The target is 6-phospho-beta-glucosidase from Enterobacteriaceae.

Target sequence: MSQKLKVVTIGGGSSYTPELLEGFIKRYHELPVSELWLVDVEGGKAKLDIIFDLCQRMIDNAGVPMKLYKTLDRREALKDADFVTTQLRVGHYPRANWMNVFH

Starting nanobody, numbered sequentially along the chain: QVQLQESGGGLVQAGGSLRLSCAGSGRTDSIFLVAWFRQAPGKEREFVSSINWNNGRKVYRDSVKGRFTIARDNAANAVYLQMNSLKPEDTAVYYCAAVDLDTADFYWGQGTQVTVSS

The two are predicted to dock like this:
């Protein structure tokens, strides 16, 4: 039975999220992410929905067995995560705390 | 606020072993995910291993699987990285990082040097 890896991306409604996802897709054979959770706040919901739809198309086109989720419930998404990334927009620079380790 | 302190680094011959410790202090009751990273001179910081407190799951970088073991010491509020069969390629500064479940804040230690001589 394959181990499932769960990644949670805080601030997942970021326009930077598709680039992050490309990194996970490229490295799928090295680090198989089976669940990717995009988390944002209520004020970011409209952009989260748009980014989610784009990312779902990217996953479908790549053909990797990755399930994509979106939520506004940060704690529930985080509790069983294997990896966490964050895309906080402080000073216009995203903080991708786990991202560098996947590129 | 959480403070992390790594210890246990040093100079070791290839094939030897070291045990790193990451001790947490401050408001650590919501910390749920702890990881080790390393950075060699001129290279980007890379993931080594992680452990999730809630489900006990451990993840290892492929190049360290079978040689390194991550473990939690609940009594000491610490996480260890047991490093066996060390290779010169393992030479790096090793950092621990922790994630708070309530805030999603990340915390980093200052690092501990590991040097493996051939």
């Amino acid at each position: 039975m394959s181990q499932k890896l769960k990644v949670v991306t805080i601030g997942g409604g970021s326009s930077y999220t598709p680039e992050l996802l490309e990194g996970f897709i490229k490295r799928y054979h090295e680090l198989p992410v089976s669940e990717l959770w995009l988390v944002d706040v209520e004020g970011g919901k409209a952009k989260l929905d748009i980014i989610f739809d784009l990312c779902q198309r990217m996953i479908d086109n790549a053909g990797v067995p990755m399930k994509l989720y979106k939520t506004l419930d940060r704690r529930e998404a985080l509790k069983d995560a294997d990896f966490v990334t964050t895309q906080l927009r402080v000073g216009h620079y995203p903080r991708a705390n786990w991202m560098n380790v996947f590129h | 606020q959480v403070q992390l302190q790594e210890s246990g680094g040093g100079l070791v011959q290839a094939g030897g072993s070291l045990r790193l410790s990451c001790a947490g202090s401050g408001r650590t009751d919501s910390i749920f995910l702890v990881a080790w990273f390393r950075q060699a001179p001129g290279k980007e910081r890379e993931f080594v291993s992680s452990i999730n407190w809630n489900n006990g799951r451990k993840v290892y970088r492929d190049s360290v699987k079978g040689r390194f073991t991550i473990a939690r010491d609940n009594a000491a509020n610490a996480v260890y990285l047991q490093m066996n069969s060390l290779k010169p390629e393992d030479t790096a500064v090793y950092y621990c990082a922790a994630v708070d479940l309530d805030t999603a804040d990340f915390y980093w230690g200052q690092g501990t040097q590991v040097t493996v001589s051939s």

All structures and effects described here come from a structure prediction model, not from measurement, and real binding may differ.

## Variant 1

What does N55D+R57G+F106M do to the starting nanobody?

Result: It is expected to reduce affinity sharply, so the starting design stays as the template. In that design, binder R57 forms a salt bridge with target D82 and hydrogen-bonds to the backbone of target K4, and glycine can do neither. Binder F106 rests against target V84 and W98, while N55D puts a negative charge near target D80. The variant has no reliable pose, so these are only possible causes.

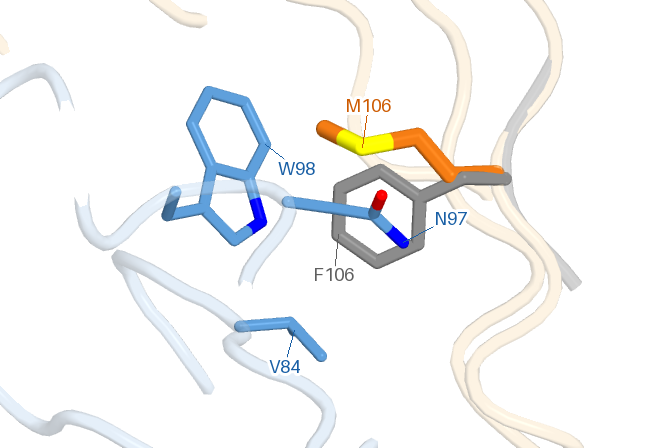
F106M laid onto the template's pose near target V84, N97 and W98, with the old side chain gray, the new one orange and target residues blue. Throughout, dashed lines are the polar contacts of just the one model drawn; the text follows the consensus of the predictions, so the two can differ.

## Variant 2

How does S50T+F106E fare?

Result: This pair is expected to enhance affinity and becomes the template. Binder S50 only grazed target D82, whereas threonine, with its extra methyl group, packs against target F83. Binder E106 trades phenylalanine's nonpolar contacts for a hydrogen bond to target W98, and binder A97 also comes to rest on that tryptophan. Either mutation could account for the gain.

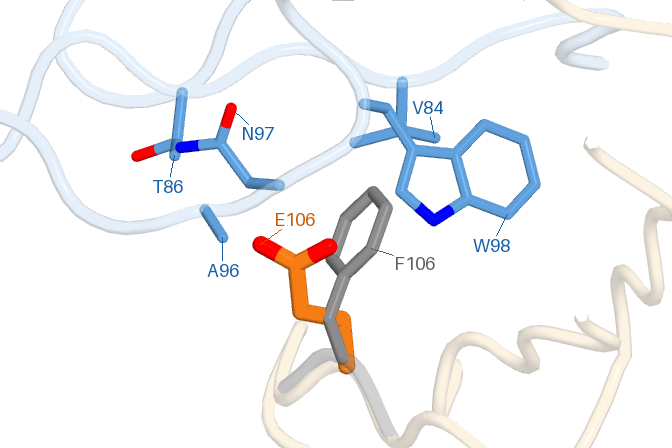
F106E with target V84, T86, A96, N97 and W98.

## Variant 3

What happens with R57H+T103Q?

Result: A large reduction in affinity is expected. Binder H57 hydrogen-bonds to target D82, but the salt bridge and the bond to the target K4 backbone are gone. Histidine is shorter than arginine and usually uncharged, which probably matters here. Binder position 103 only brushes target R74 either way, and packing against target R74, K79 and N97 is lost elsewhere.

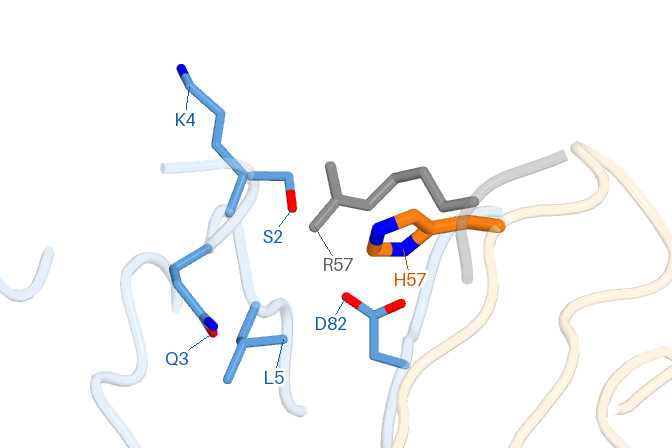
R57H with target S2, Q3, K4, L5 and D82.

## Variant 4

What is the effect of F32I+W53L+L101I?

Result: These mutations are expected to enhance affinity, and all three carry forward. Binder I32 keeps phenylalanine's contact with target K79 but not with L78. Binder I101 packs against target R75, L78 and K79, as leucine did, and position 53 makes no consistent contact before or after.

The mutated sites do not explain the gain, but their neighbors may. Binder N54 moves its hydrogen bond from the target K79 backbone to target D80, which binder N52 now touches too.

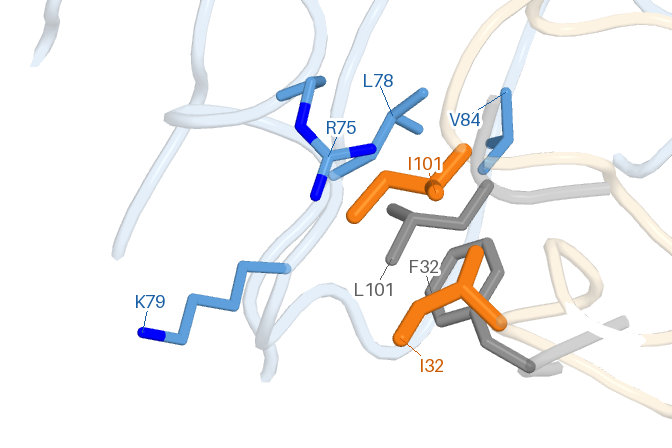
L101I and F32I with target R75, L78, K79 and V84.

## Variant 5

Where does N55I+D102Y+A104E lead?

Result: Affinity is expected to fall steeply, and the model cannot place the variant with confidence. Isoleucine cannot make binder N55's hydrogen bond to target D80, and tyrosine lacks the charge for binder D102's salt bridge with target R75. A104E also puts a larger, charged group where the binder's alanine meets target I10 and R74. Each is a plausible liability.

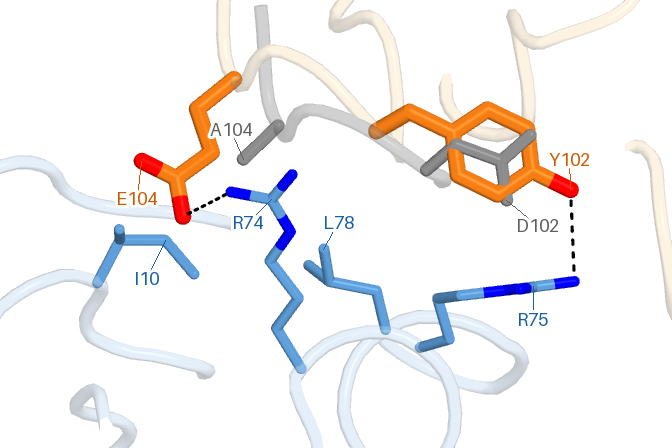
A104E and D102Y with target I10, R74, R75 and L78.

## Variant 6

How does the template respond to V59S+V99L?

Result: The pair is expected to reduce affinity greatly, leaving no dependable pose. Binder V59 sits against target L5, D82 and F83, a largely nonpolar spot that a small, polar serine may fill poorly. Binder V99 packs against target V84 and W98, where the longer leucine might crowd the fit.

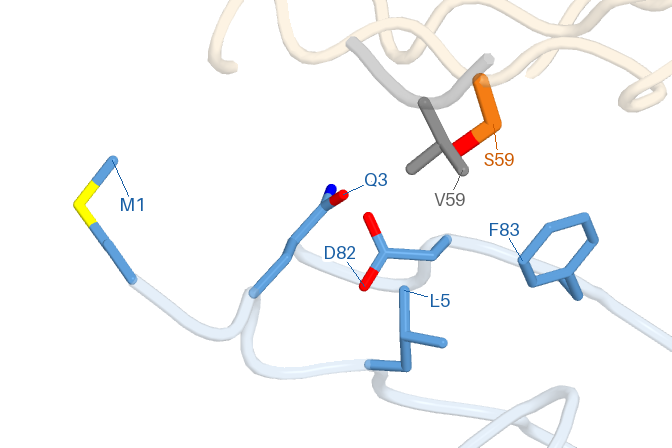
V59S with target M1, Q3, L5, D82 and F83.

## Variant 7

What does L33F+E106V change?

Result: Expected affinity drops sharply, and the binding mode becomes uncertain. Binder L33 lies against target A81, D82 and W98, and a rigid ring may not fit the same space. In the current template, binder E106 hydrogen-bonds to target N97, which a valine side chain cannot do.

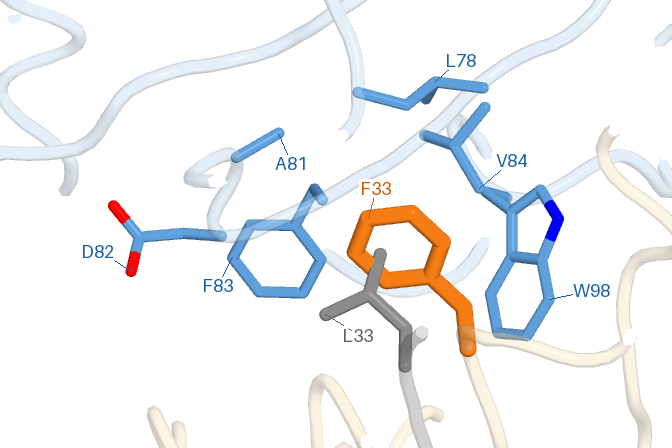
L33F with target L78, A81, D82, F83, V84 and W98.

## Variant 8

And what about L33Y+T103V?

Result: This too is expected to reduce affinity greatly, with no trustworthy pose. Binder E106 is intact this time, and T103 has only a glancing contact with target R74. Suspicion therefore falls on the aromatic ring at binder position 33, although the two mutations are not tested apart.

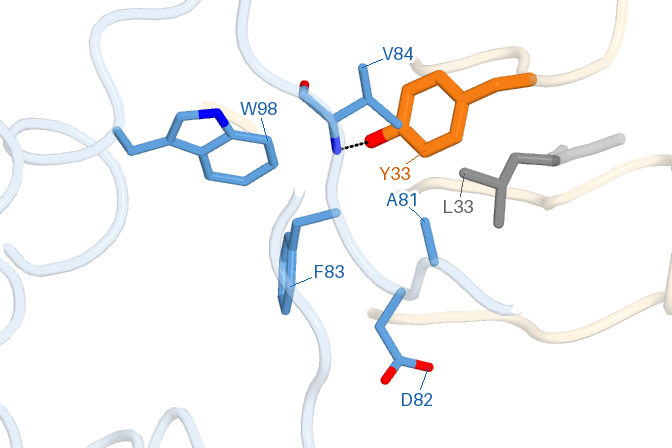
L33Y with target A81, D82, F83, V84 and W98.

## Variant 9

What follows from T50S+I101L, which restores two starting residues?

Result: The reversal is expected to reduce affinity. Binder S50 gives up threonine's packing against target F83, and binder L101 still meets target R75 and L78 but loses K79. Binder L33 also shifts from target A81 to F83. At least one of the two β-branched residues seems to help, so the template keeps both.

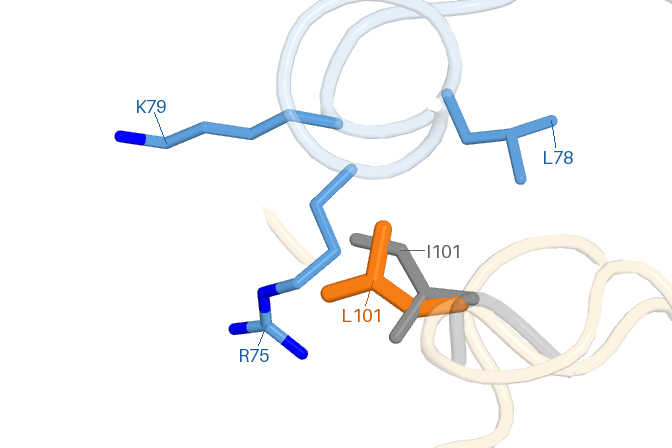
I101L with target R75, L78 and K79.

## Variant 10

How does I32Q+V59R+T103W perform?

Result: The model expects much lower affinity and settles on no clear pose. An arginine at binder position 59 could in principle pair with target D82, but it also brings a long, charged side chain to nonpolar target L5 and F83. Glutamine may disturb binder I32's packing against target K79, and tryptophan adds bulk near target R74.

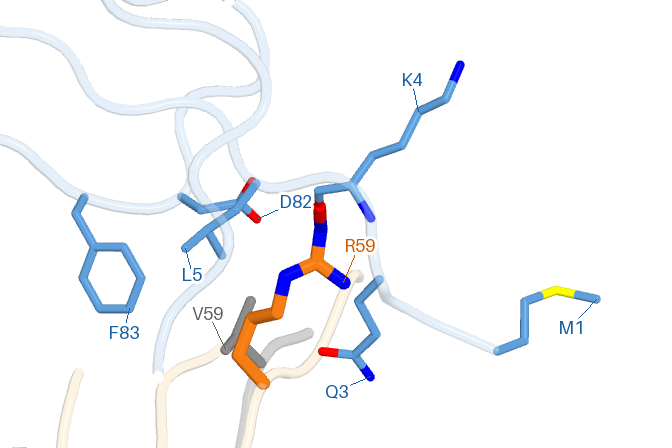
V59R with target M1, Q3, K4, L5, D82 and F83.

## Variant 11

What comes of N54G+T103I?

Result: It is expected to reduce affinity. Binder N54 packs against target K79 and hydrogen-bonds to target D80, and glycine keeps neither contact. Binder I32 and N52 lose their packing on the same two residues, suggesting that N54 steadies this patch. Binder I103 stays marginal to target R74, and a new hydrogen bond from binder R61 to the target H103 backbone evidently does not compensate.

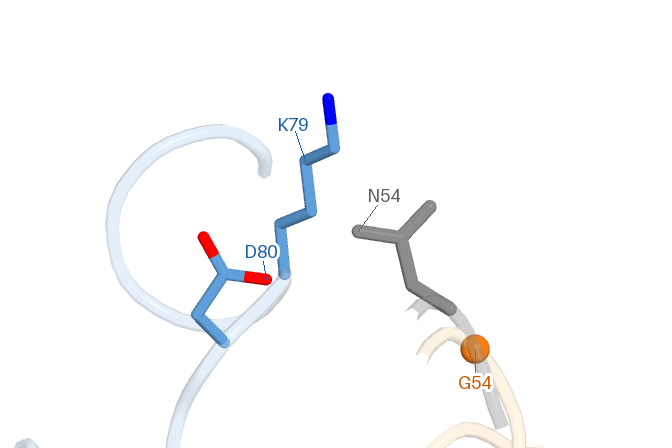
N54G with target K79 and D80.

## Variant 12

What does I32L+T50L+T103V do?

Result: A steep loss of affinity is expected, with no confident placement on the target. Leucine may be too bulky where binder T50 meets target F83, and it changes the shape that binder position 32 presents to target K79. Binder position 103 has little contact to lose. The responsible mutation cannot be singled out.

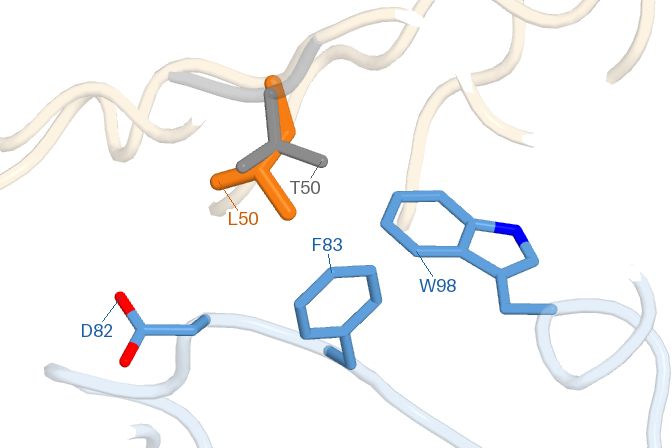
T50L laid onto the template's pose near target D82, F83 and W98.

## Variant 13

How does A35N+T50N turn out?

Result: This combination is expected to enhance affinity and becomes the new template. Binder N50 exchanges threonine's packing against target F83 for a hydrogen bond to the backbone of target D82. Asparagine is about the size of leucine, so its polar amide may be what suits this site.

Binder N35 makes no consistent contact, whereas alanine touched target W98, and binder L33 loses W98 as well. The new hydrogen bond is the visible gain, though N35 could help indirectly.

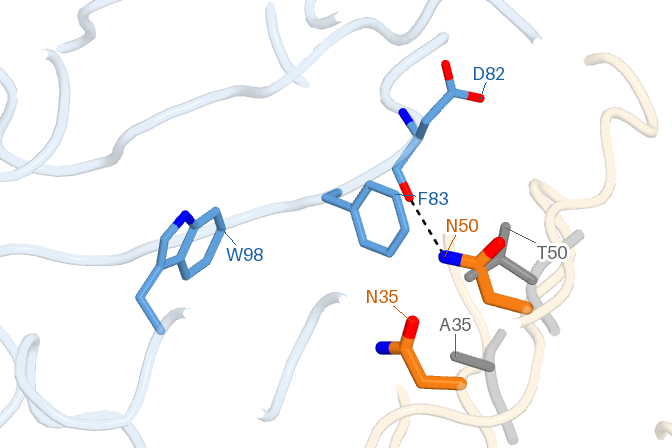
T50N and A35N with target D82, F83 and W98.

## Variant 14

What is the outcome of I32L+R57M+D100V?

Result: Affinity is expected to be greatly reduced, and no convincing pose emerges. Methionine is long and flexible like binder R57, but lacks the charged tip that engages target D82 and the K4 backbone. That is a likely cause, though I32L alters the binder's contact with target K79 and D100V replaces a residue that skims target L78.

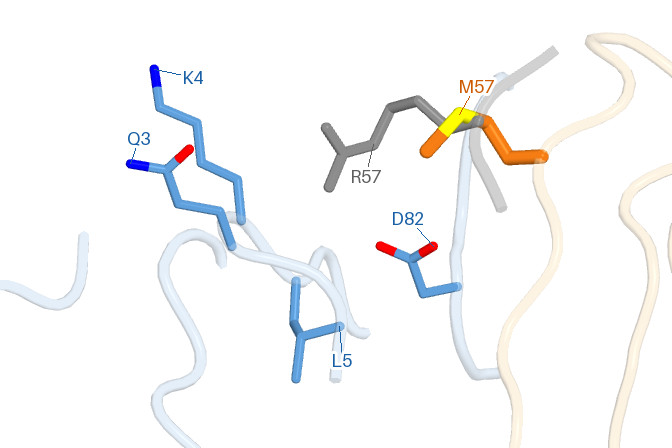
R57M with target Q3, K4, L5 and D82.

## Variant 15

What happens with N54H+D100V+A104Y?

Result: The trio is expected to reduce affinity severely, and its pose is unresolved. Binder A104 packs against target I10, where there may be no room for tyrosine. Histidine may not reproduce binder N54's hydrogen bond to target D80. Binder D100 hardly meets the target, but could matter for the shape of CDR3.

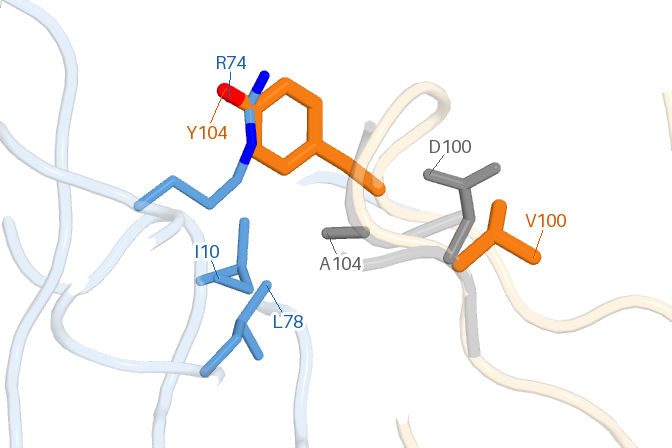
A104Y and D100V laid onto the template's pose near target I10, R74 and L78.

## Variant 16

How does L33N+D105V affect the template?

Result: Much weaker affinity is expected, again without a reliable pose. Binder L33 now packs against target D82 and F83, and a polar amide is probably a poor substitute beside the phenylalanine ring. Binder D105 has no consistent target contact, so any effect of changing it is likely to be indirect.

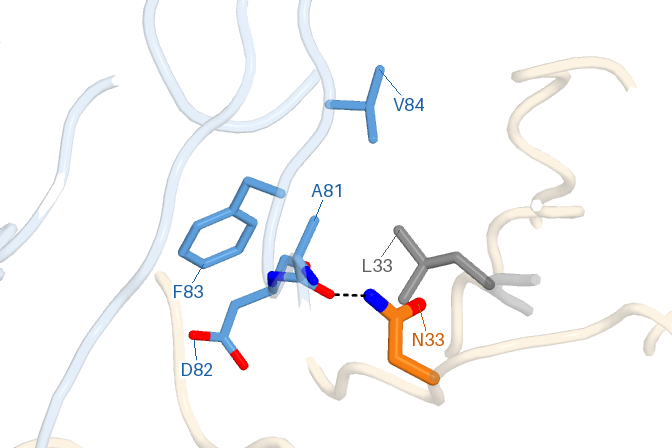
L33N with target A81, D82, F83 and V84.

## Variant 17

What does L33I+V59K bring?

Result: It is expected to reduce affinity sharply, and the nanobody shifts on the target. Binder I33 extends leucine's contacts to target A81 and V84, while binder K59 keeps target L5 and D82 but loses F83. In the new pose, binder I32 leaves target K79, and binder N52 and N54 lose their contacts with target D80. Extra packing in one place apparently cannot make up for disrupting that patch.

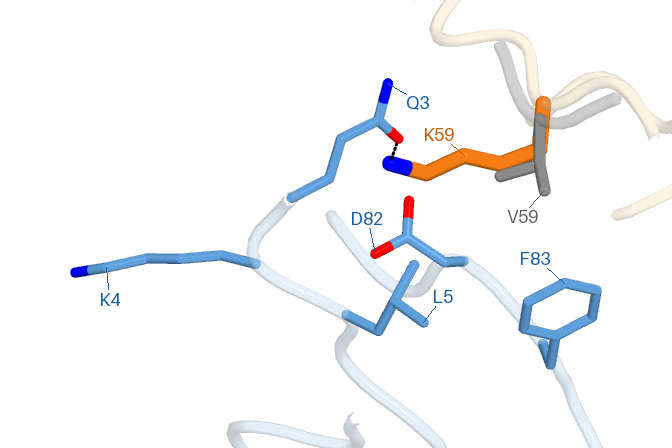
V59K with target Q3, K4, L5, D82 and F83.

## Variant 18

What is the effect of I101F+D105L?

Result: This pair is expected to reduce affinity. Binder F101 meets the same target residues as isoleucine, R75, L78 and K79, and binder position 105 stays clear of the target. Elsewhere, binder V99 gains target V84 while binder N52 loses target D80. These small changes do not clearly explain the decline.

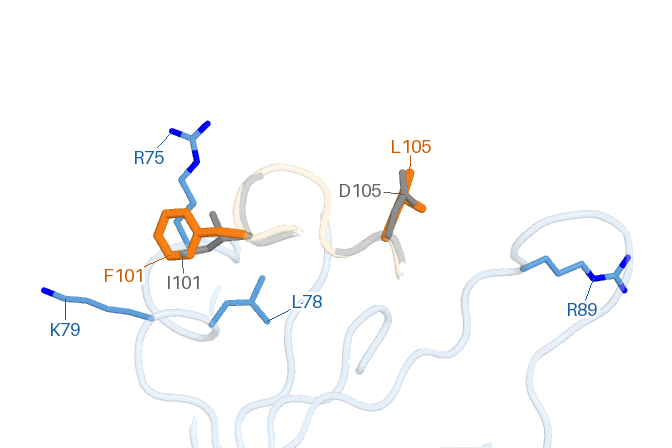
I101F and D105L with target R75, L78, K79 and R89.

## What the predictions favor

The best design is variant 13, which carries F32I+A35N+S50N+W53L+L101I+F106E relative to the start. Its interface is predicted with confidence, and its expected affinity is far higher than the starting nanobody's.

Final sequence: QVQLQESGGGLVQAGGSLRLSCAGSGRTDSIILVNWFRQAPGKEREFVSNINLNNGRKVYRDSVKGRFTIARDNAANAVYLQMNSLKPEDTAVYYCAAVDIDTADEYWGQGTQVTVSS

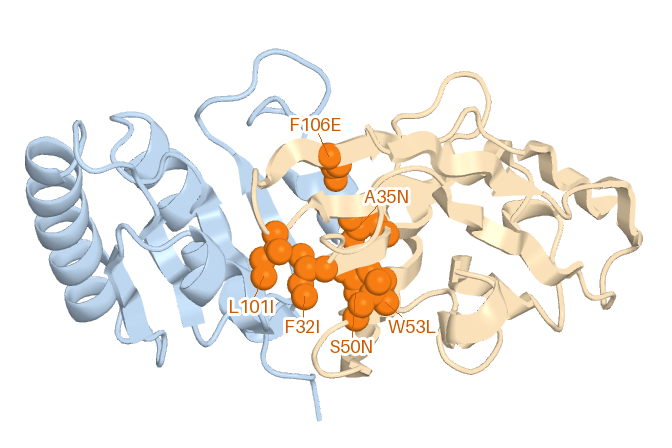
The final complex, with the target pale blue, the binder pale orange and side chains that differ from the start as orange spheres.

Every variant combines mutations, so preferences at single positions are inferences. The predictions favor a polar CDR2 along target K79 to D82. Binder N50 and N52 hydrogen-bond to the target backbone, binder N54 and N55 to target D80, and binder R57 pairs with target D82. In CDR3, binder D102 supplies a negative charge for target R75.

Around these bonds, the model prefers modest aliphatic side chains: binder I32 on target K79, L33 and V59 on target F83, I101 on target R75, L78 and K79, and A104 on target I10. The framework contributes too, with binder F47 against target F83, V101 and F102, and binder F37 and W108 against target Y93.

The predictions argue against replacing binder R57, N54 or L33, putting serine or a long basic residue at 59, or enlarging A104. Above all, they favor keeping the CDR2 hydrogen bonds and salt bridge in place over adding bulk or extra contacts.